Substitutions in a nanobody against a DUF2141 protein

The target, a DUF2141 domain-containing protein from Salinimicrobium: MKNLIYLAFLFLSLGSQAQSADLSVEVSNVSGTKGIVIFSLFNKKNFMGPSPLSSLRAKIKDGLASASFKDLKPGEYGVIALHDKNENGKMDYSVQGMPLEDYGVSNNTLTFGPPQWEDAAFIIESKDKELKIRF

The starting nanobody: EVQLVESGGGLVQAGGSLRLSCAASGRTFSTFLMGWFRQAPGKERTFVARISSKGGRTYYADSVKGRFTISRDNAKNTVYLQMNSLKPEDTAIYYCAAMGRDSSGNKIDYWGQGTQVTVSS

Predicted complex (target, then binder):
């Protein structure tokens, strides 16, 4: 009789990978060809503040602008996409107090007035993520 | 197409209360973000309050927080603005607004004609 030896594989993940994921972002409804799209990445603490975690500039081609945030650690994030038509790096407002430039948030939540964190928040884990943001 | 009609405006003494109503007709009301804006004489139109399509999330301008309450009744296709502790600086034309997305995902919005609120001291 041959004895079957069960190999108990004890996996020690001593070299466990730092979990990270890439975040692809795009806007496909950019109107016109002037300016650029700015994608700004935030956490809750700095949401809509002066210092996002990262910002990426994207050229507009055929109504589309896209970028990729690389090597994000697991956590909660929010993205604001802004069509910066005059390339001043900030949102311009009308005399009515409405944004003059198109913007969108992750999750595509509709807003009147300033976006809030809960409008934009999403989770990054170990898997790459794609956001299709609409202006 | 959606049409929005405000009502409930009028003259009120400082410290008083008013309740504005906005009746919506047309498309499914329950899919729209609803909001109130106001325009004081000689000033730009400004955001006052908004309420999510299901009514669970609200947001207010700092100048009205704690005094105004937005609510909605999706069965009646109506959004409300309860205005308490009114001040002369609340005097404005108040506009109801609705926002949604079309089948292509583009933002669309609708605006009412406005209702006058005058707060006297």
């Amino acid at each position: 009789m041959k004895n079957l030896i069960y190999l108990a594989f004890l996996f020690l993940s001593l070299g466990s990978q730092a979990q990270s994921a890439d975040l692809s972002v795009e806007v496909s409804n950019v109107s016109g060809t002037k300016g650029i799209v700015i994608f700004s990445l935030f956490n809750k603490k700095n949401f809509m503040g002066p210092s996002p975690l990262s910002s990426l500039r994207a050229k507009i081609k055929d109504g589309l602008a896209s970028a990729s945030f690389k090597d994000l650690k697991p956590g909660e994030y929010g993205v604001i996409a802004l069509h910066d038509k005059n390339e001043n790096g900030k949102m311009d407002y009308s005399v009515q107090g409405m944004p003059l430039e198109d913007y969108g948030v992750s999750n595509n939540t509709l807003t009147f007035g300033p976006p809030q964190w809960e409008d934009a928040a999403f989770i990054i884990e170990s898997k790459d993520k794609e956001l299709k943001i609409r202006f | 197409e959606v049409q929005l009609v405000e009502s409930g405006g009028g003259l009120v003494q400082a410290g008083g209360s008013l309740r504005l109503s906005c009746a919506a007709s047309g498309r499914t009301f329950s899919t729209f973000l609803m909001g109130w804006f106001r325009q004081a004489p000689g000033k730009e139109r400004t955001f006052v309050a908004r309420i999510s399509s299901k009514g669970g999330r609200t947001y207010y301008a700092d100048s009205v927080k704690g005094r105004f309450t937005i609510s909605r009744d999706n069965a009646k296709n109506t959004v409300y603005l309860q205005m308490n502790s009114l001040k002369p600086e609340d005097t404005a034309i108040y506009y109801c607004a609705a926002m949604g997305r079309d089948s292509s995902g583009n933002k669309i919005d609708y605006w009412g004609q406005g209702t006058q609120v005058t707060v006297s001291s």

The site centers on a target loop carrying L110, T111 and F112, with target N29, Y103, Q116, D119, R134 and F135 around it. All three nanobody CDRs and part of the framework make contact. Nothing here was measured: structures and binding effects alike are computed.

Numbering is sequential along each chain, and residues belong to the nanobody unless marked as the target's. Each candidate is built on the running best and compared with it.

What happens with G35S, S104P and K107S together? G35 in CDR1 grazes target F112. In CDR3, S104 makes a backbone hydrogen bond to target R134, while K107 bonds to the backbone of target Y103 and rests against target L110 and F135.

Result: A large predicted loss, with no reliable pose. Removing the long lysine or stiffening the loop with proline could be responsible, but no substitution is isolated.

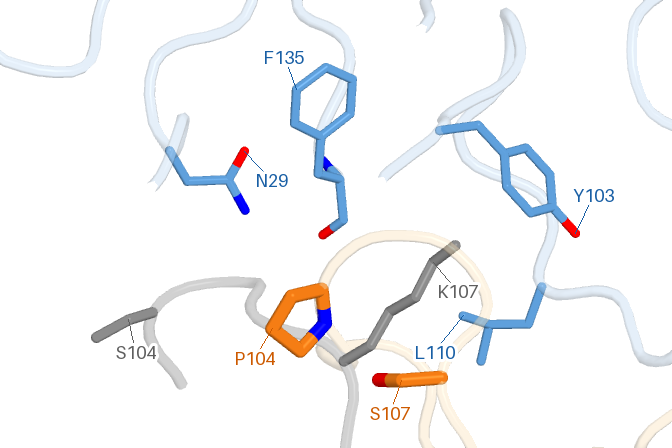
K107S and S104P laid onto the earlier pose near target N29, Y103, L110 and F135, with old side chains gray, new ones orange and target residues blue. The close-ups each come from a single predicted structure, whose polar contacts are dashed; only those that persist from model to model count as bonds in the text.

How do A98F, S104E and N106K fare in CDR3? A98 hardly reaches target F112, S104 bonds to target R134, and N106 hydrogen-bonds to target N29.

Result: The combination is predicted to be neutral and is not kept. F98 remains peripheral and E104 has no steady partner, while K106 bonds to target S31 and forms a salt bridge with target D102. Gains and losses may cancel.

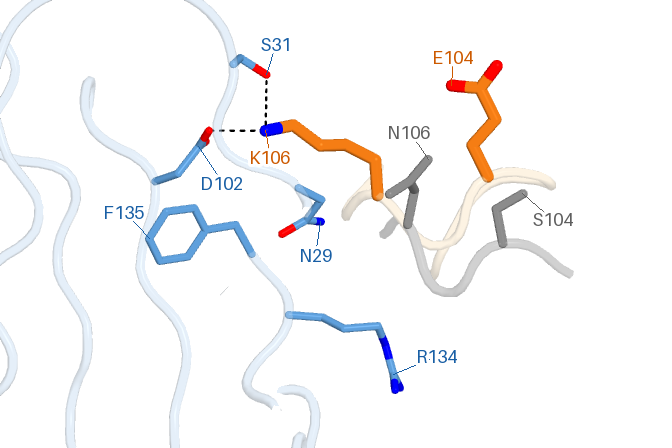
N106K and S104E with target N29, S31, D102, R134 and F135.

What about G35K, R57P and Y59R? G35 sits at the edge of target F112. In CDR2, R57 touches target E118 and forms a salt bridge with target D119, and Y59 packs and hydrogen-bonds with target Q116.

Result: The candidate underperforms badly in silico and has no dependable pose. Crowding by lysine or loss of the CDR2 contacts could each contribute.

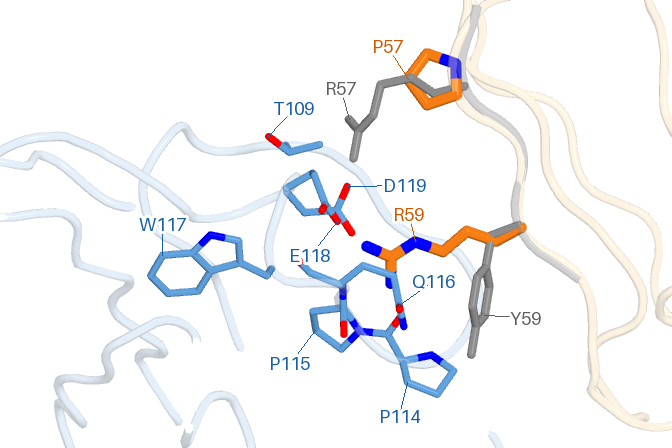
Y59R and R57P laid onto the earlier pose, near target P114, Q116, E118 and D119.

What does M99R do? This CDR3 methionine lies against target L110 and F112.

Result: Predicted binding is stronger, and this becomes the running best. R99 keeps both contacts and hydrogen-bonds to the backbone of target T111. Its hydrocarbon stem probably stands in for methionine while its tip adds the bond, although framework contacts with target V95, Q96 and M98 disappear.

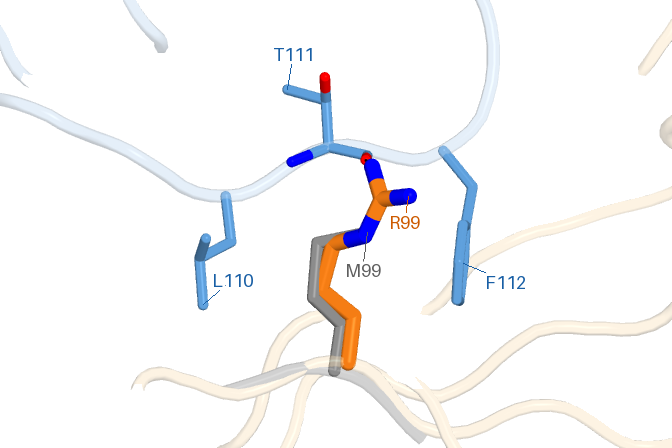
M99R with target L110, T111 and F112.

How does G100Y affect the complex? G100 in CDR3 only brushes target L110.

Result: Predicted binding is essentially unchanged, so glycine stays. The tyrosine also just brushes target L110, suggesting that the ring finds little to pack against.

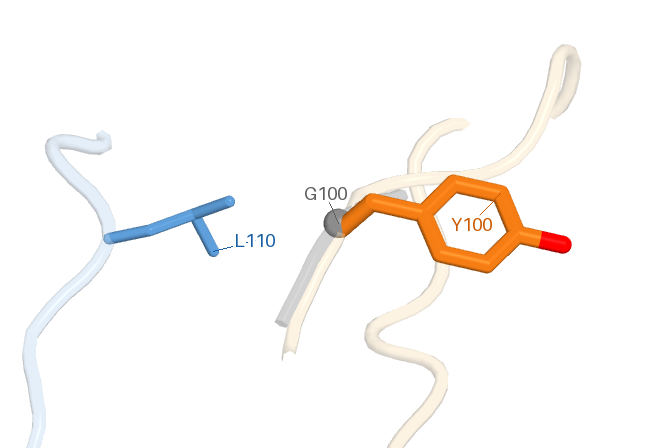
G100Y with target L110.

What follows from D109V? This CDR3 aspartate makes marginal contact with target F112.

Result: The substitution is predicted to be deleterious. V109 packs against target F112, but R50 loses its bond to the backbone of target P114, and N106 its bond to target N29. In this setting, those losses may outweigh the added packing.

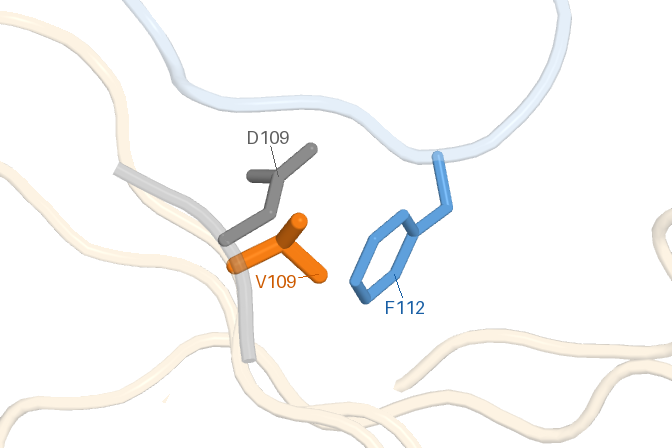
D109V with target F112.

Does S104D matter? The serine binds target R134 through a backbone hydrogen bond.

Result: It is predicted to be neutral and is set aside. D104 keeps that bond without forming a salt bridge, so the side chain seems to contribute little.

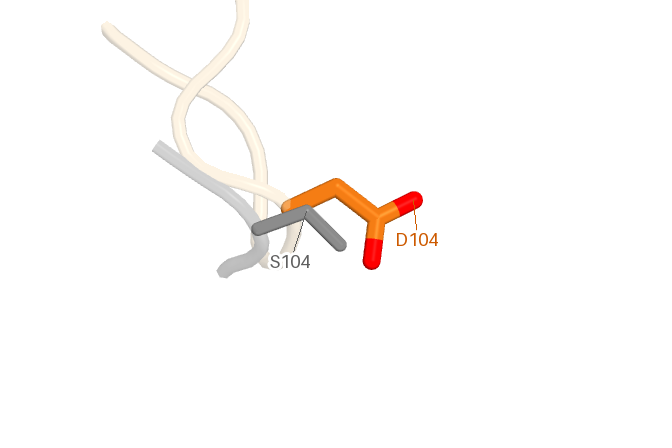
S104D, with no target residue close enough to be drawn.

Where does R99Y lead? R99 lies on target L110 and F112 and bonds to the backbone of target T111.

Result: It is predicted to destabilize the complex severely, leaving no trustworthy pose. A broad, rigid ring may not fit where the flexible methionine and arginine do.

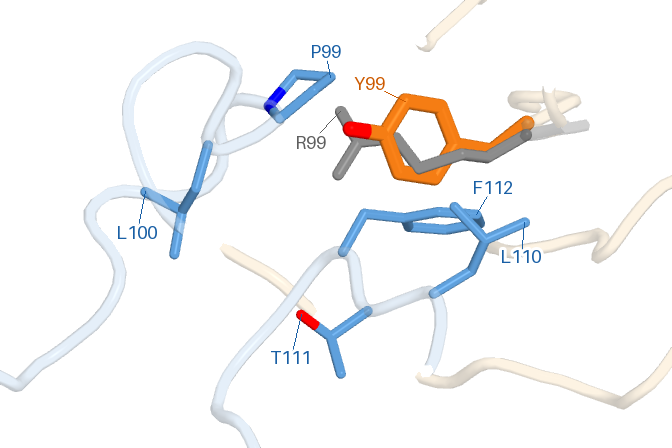
R99Y with target P99, L100, L110, T111 and F112.

What comes of reversing a CDR2 charge with R50D? R50 contacts target T111 and F112, bonds to the backbone of target F112 and P114, and forms a salt bridge with target D119.

Result: The candidate outperforms in silico and becomes the running best. The salt bridge is gone, but D50 packs against target F112 and bonds to the backbone of target F112 and G113, while F47 gains contact with target M98. A short carboxylate probably suits the loop's backbone NH groups.

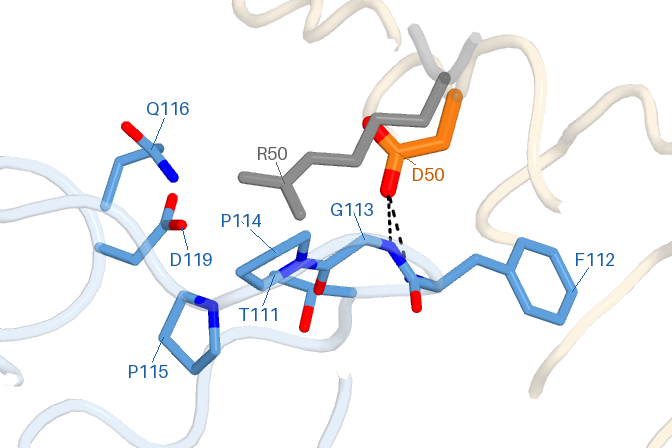
R50D with target T111, F112, G113, P114 and D119.

How does S104D behave with D50 present? S104 still makes its backbone bond to target R134.

Result: Again there is no appreciable predicted change. The same bond persists, and serine is retained.

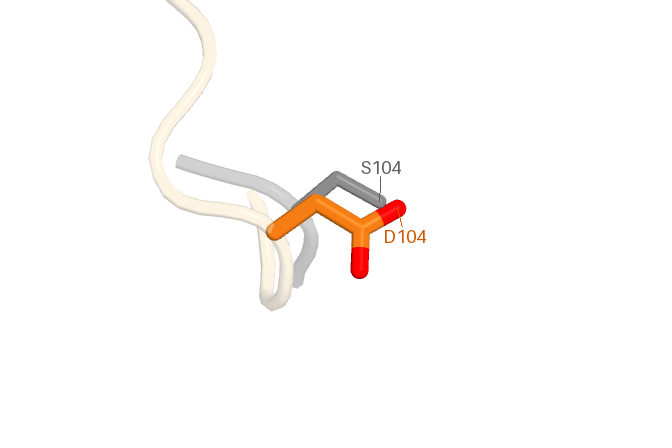
S104D, with no target residue near enough to appear.

What is the effect of A97N? This small residue at the base of CDR3 sits against target F112.

Result: Predicted binding is weaker. N97 still touches target F112, and R57 gains contact with target Q116, so the contacts alone do not explain it. A larger, polar group may be unwelcome beside the ring.

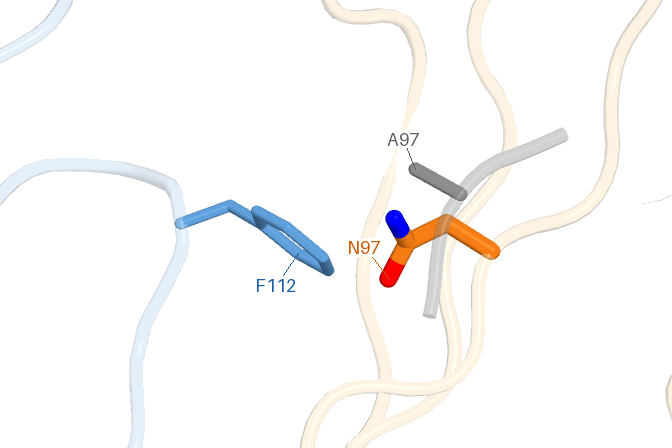
A97N with target F112.

How do L33E, D50Y and Y59F act together? L33 in CDR1 covers target L110, T111 and F112, D50 bonds to the target loop's backbone, and Y59 now rests on target P114 and Q116.

Result: The predicted loss is large. E33 touches only target L110, Y50 packs against target F112 and G113 without the hydrogen bonds, and F59 has no steady contact. Any of these could contribute.

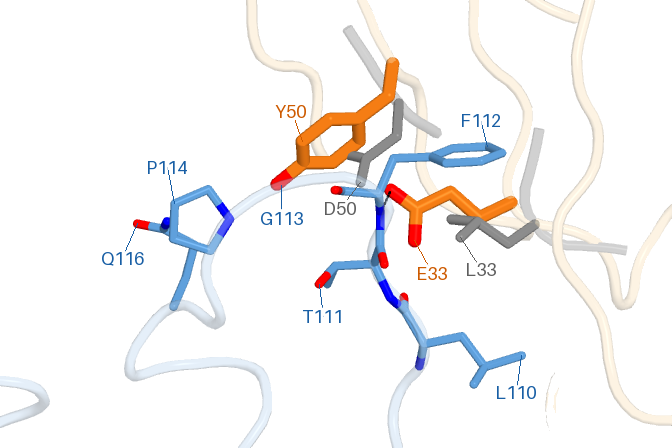
D50Y and L33E with target L110, T111, F112 and G113.

What happens when K54S, R99L and D109V are combined? K54 in CDR2 has no steady contact, R99 lies along target L110 to F112, and D109 grazes target F112.

Result: A predicted gain, and all three enter the running best. S54 remains uninvolved, L99 packs against target L100, L110, T111 and F112, and V109 against target F112. K107 also gains packing and a hydrogen bond with target L100. Valine, unfavorable earlier, may benefit from having L99 or D50 present, but this candidate cannot apportion credit.

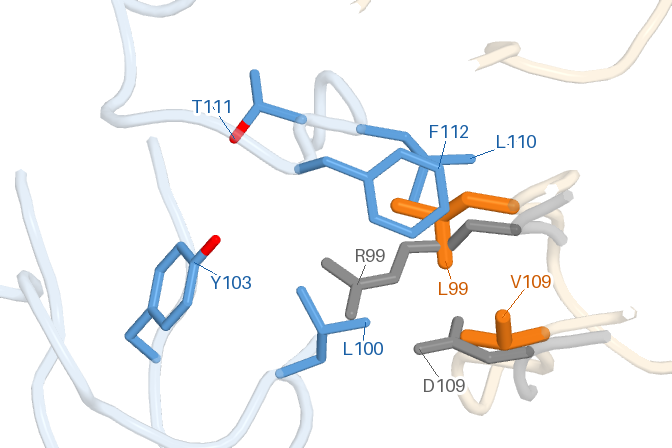
R99L and D109V with target L100, Y103, L110, T111 and F112.

What does L99T change? The leucine spans target L100, L110, T111 and F112.

Result: The candidate underperforms in silico. T99 reaches only target L110 and F112. R101 gains a bond to the backbone of target N108, but N106 and K107 lose bonds to target N29 and L100, respectively. Threonine is probably too short and polar to replace leucine.

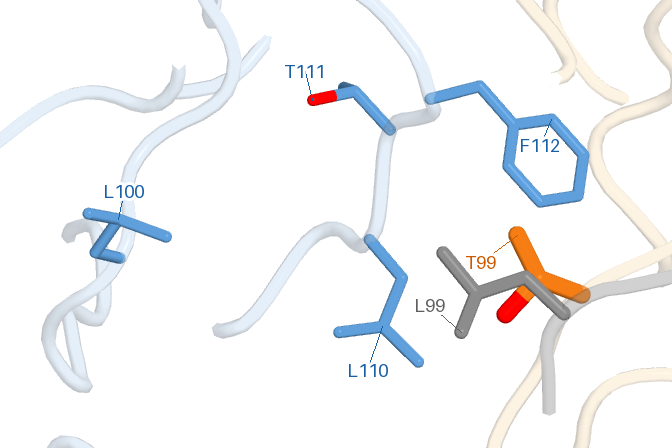
L99T with target L100, L110, T111 and F112.

What if L99R restores the arginine? It replaces the same leucine contacts, with S54 and V109 left in place.

Result: This is predicted to be deleterious. The bond to the backbone of target T111 returns, but both position 99 and K107 lose touch with target L100. Leucine itself therefore helps in this background, probably by drawing that residue into the interface.

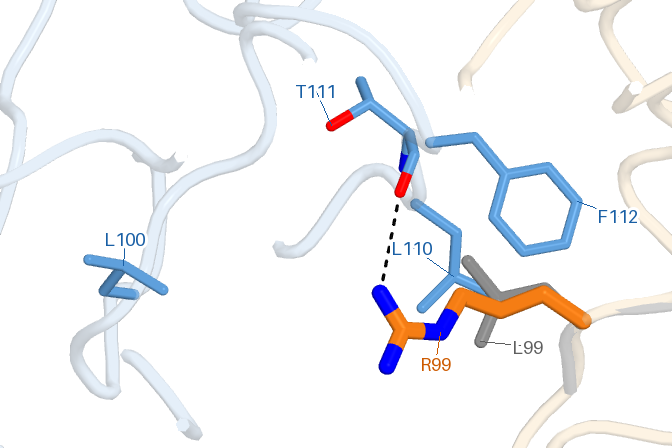
L99R with target L100, L110, T111 and F112.

How do Y59F, L99I and G100E compare? Y59 rests on target P114 and Q116, L99 spans target L100 and L110 to F112, and G100 skims target L110.

Result: Together they are predicted to destabilize the complex. F59 keeps its contacts and E100 stays marginal, but I99 reaches only target L110 and F112, and N106 and K107 each lose a hydrogen bond. The resemblance to threonine hints that branching near the backbone fits poorly, though isoleucine is not tested alone.

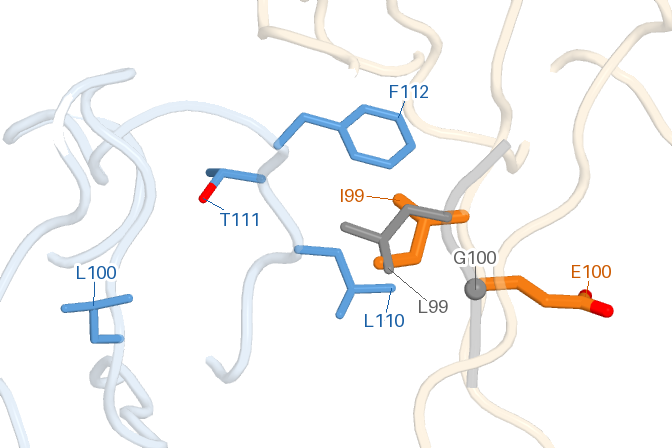
L99I and G100E with target L100, L110, T111 and F112.

What do M34G, G105A and V109A bring? M34 in CDR1 grazes target F112, G105 in CDR3 lightly touches target N29, R134 and F135, and V109 packs against target F112.

Result: A predicted loss. G34 stays marginal, and A105 gains packing and a backbone bond with target R134, while R101 loses its bond there. A109 no longer reaches target F112. Lost packing is a plausible cause, as is removing a methionine that usually fills the nanobody's core.

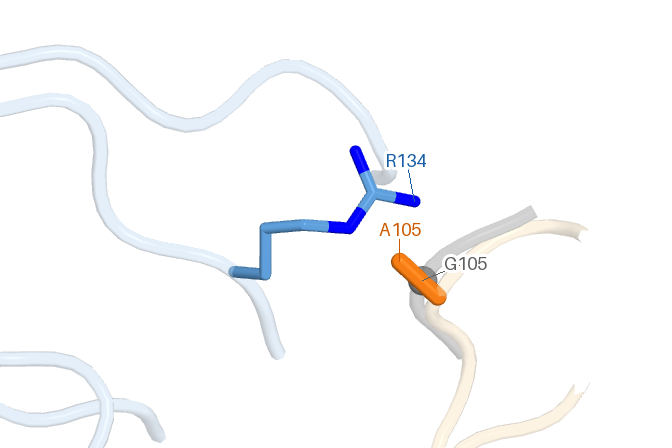
G105A with target R134.

What does V109T do? The valine sits against target F112, and threonine swaps one of its methyl groups for a hydroxyl.

Result: Predicted binding is weaker. T109 keeps the contact, but R101 and K107 lose bonds to the backbone of target R134 and L100, respectively, and R57 leaves target Q116. With L99 present, a nonpolar group here may seat CDR3 better.

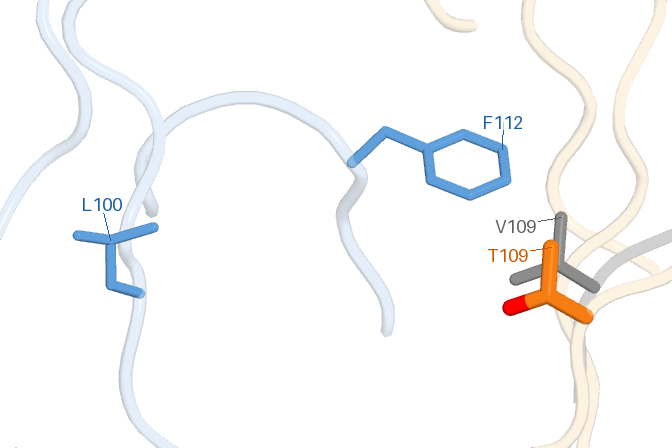
V109T with target L100 and F112.

The best design carries R50D, K54S, M99L and D109V. It far outperforms the start in silico, and its interface is predicted with confidence.

Its sequence: EVQLVESGGGLVQAGGSLRLSCAASGRTFSTFLMGWFRQAPGKERTFVADISSSGGRTYYADSVKGRFTISRDNAKNTVYLQMNSLKPEDTAIYYCAALGRDSSGNKIVYWGQGTQVTVSS

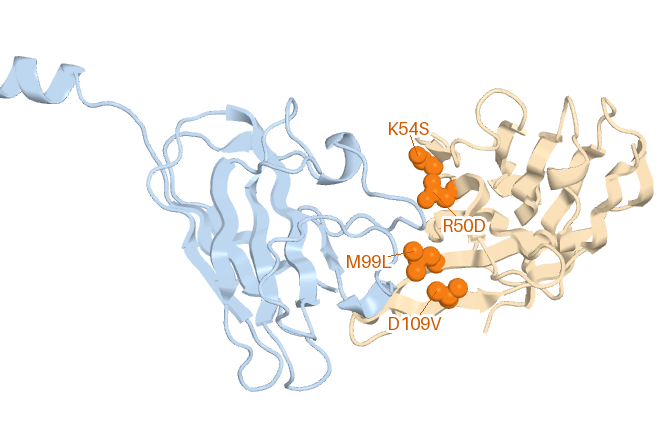
The final complex, with the target pale blue, the nanobody pale orange and side chains that differ from the start as orange spheres.

For this target, the predictions favor a close, mostly nonpolar fit around target F112, supplied by L33, F37, F47, A97, L99 and V109. Leucine is preferred at 99, where it also reaches target L100, L110 and T111. Valine is preferred to threonine at 109, though it needs the right surroundings. At 50 they favor a short hydrogen-bond acceptor for the backbone of target F112 and G113, even at the cost of a salt bridge.

Around this center, the favored design keeps R57 paired with target D119, Y59 against target P114 and Q116, and N106 bonded to target N29. The long chains of R101 and K107 pack on target L110 and bond to target backbone. These roles are read from the modelled contacts, since none of these positions is varied alone. Tyrosine at 100 and aspartate at 104 offer no predicted benefit. The predictions argue against tyrosine or threonine at 99, asparagine at 97, and combinations that strip several established contacts at once.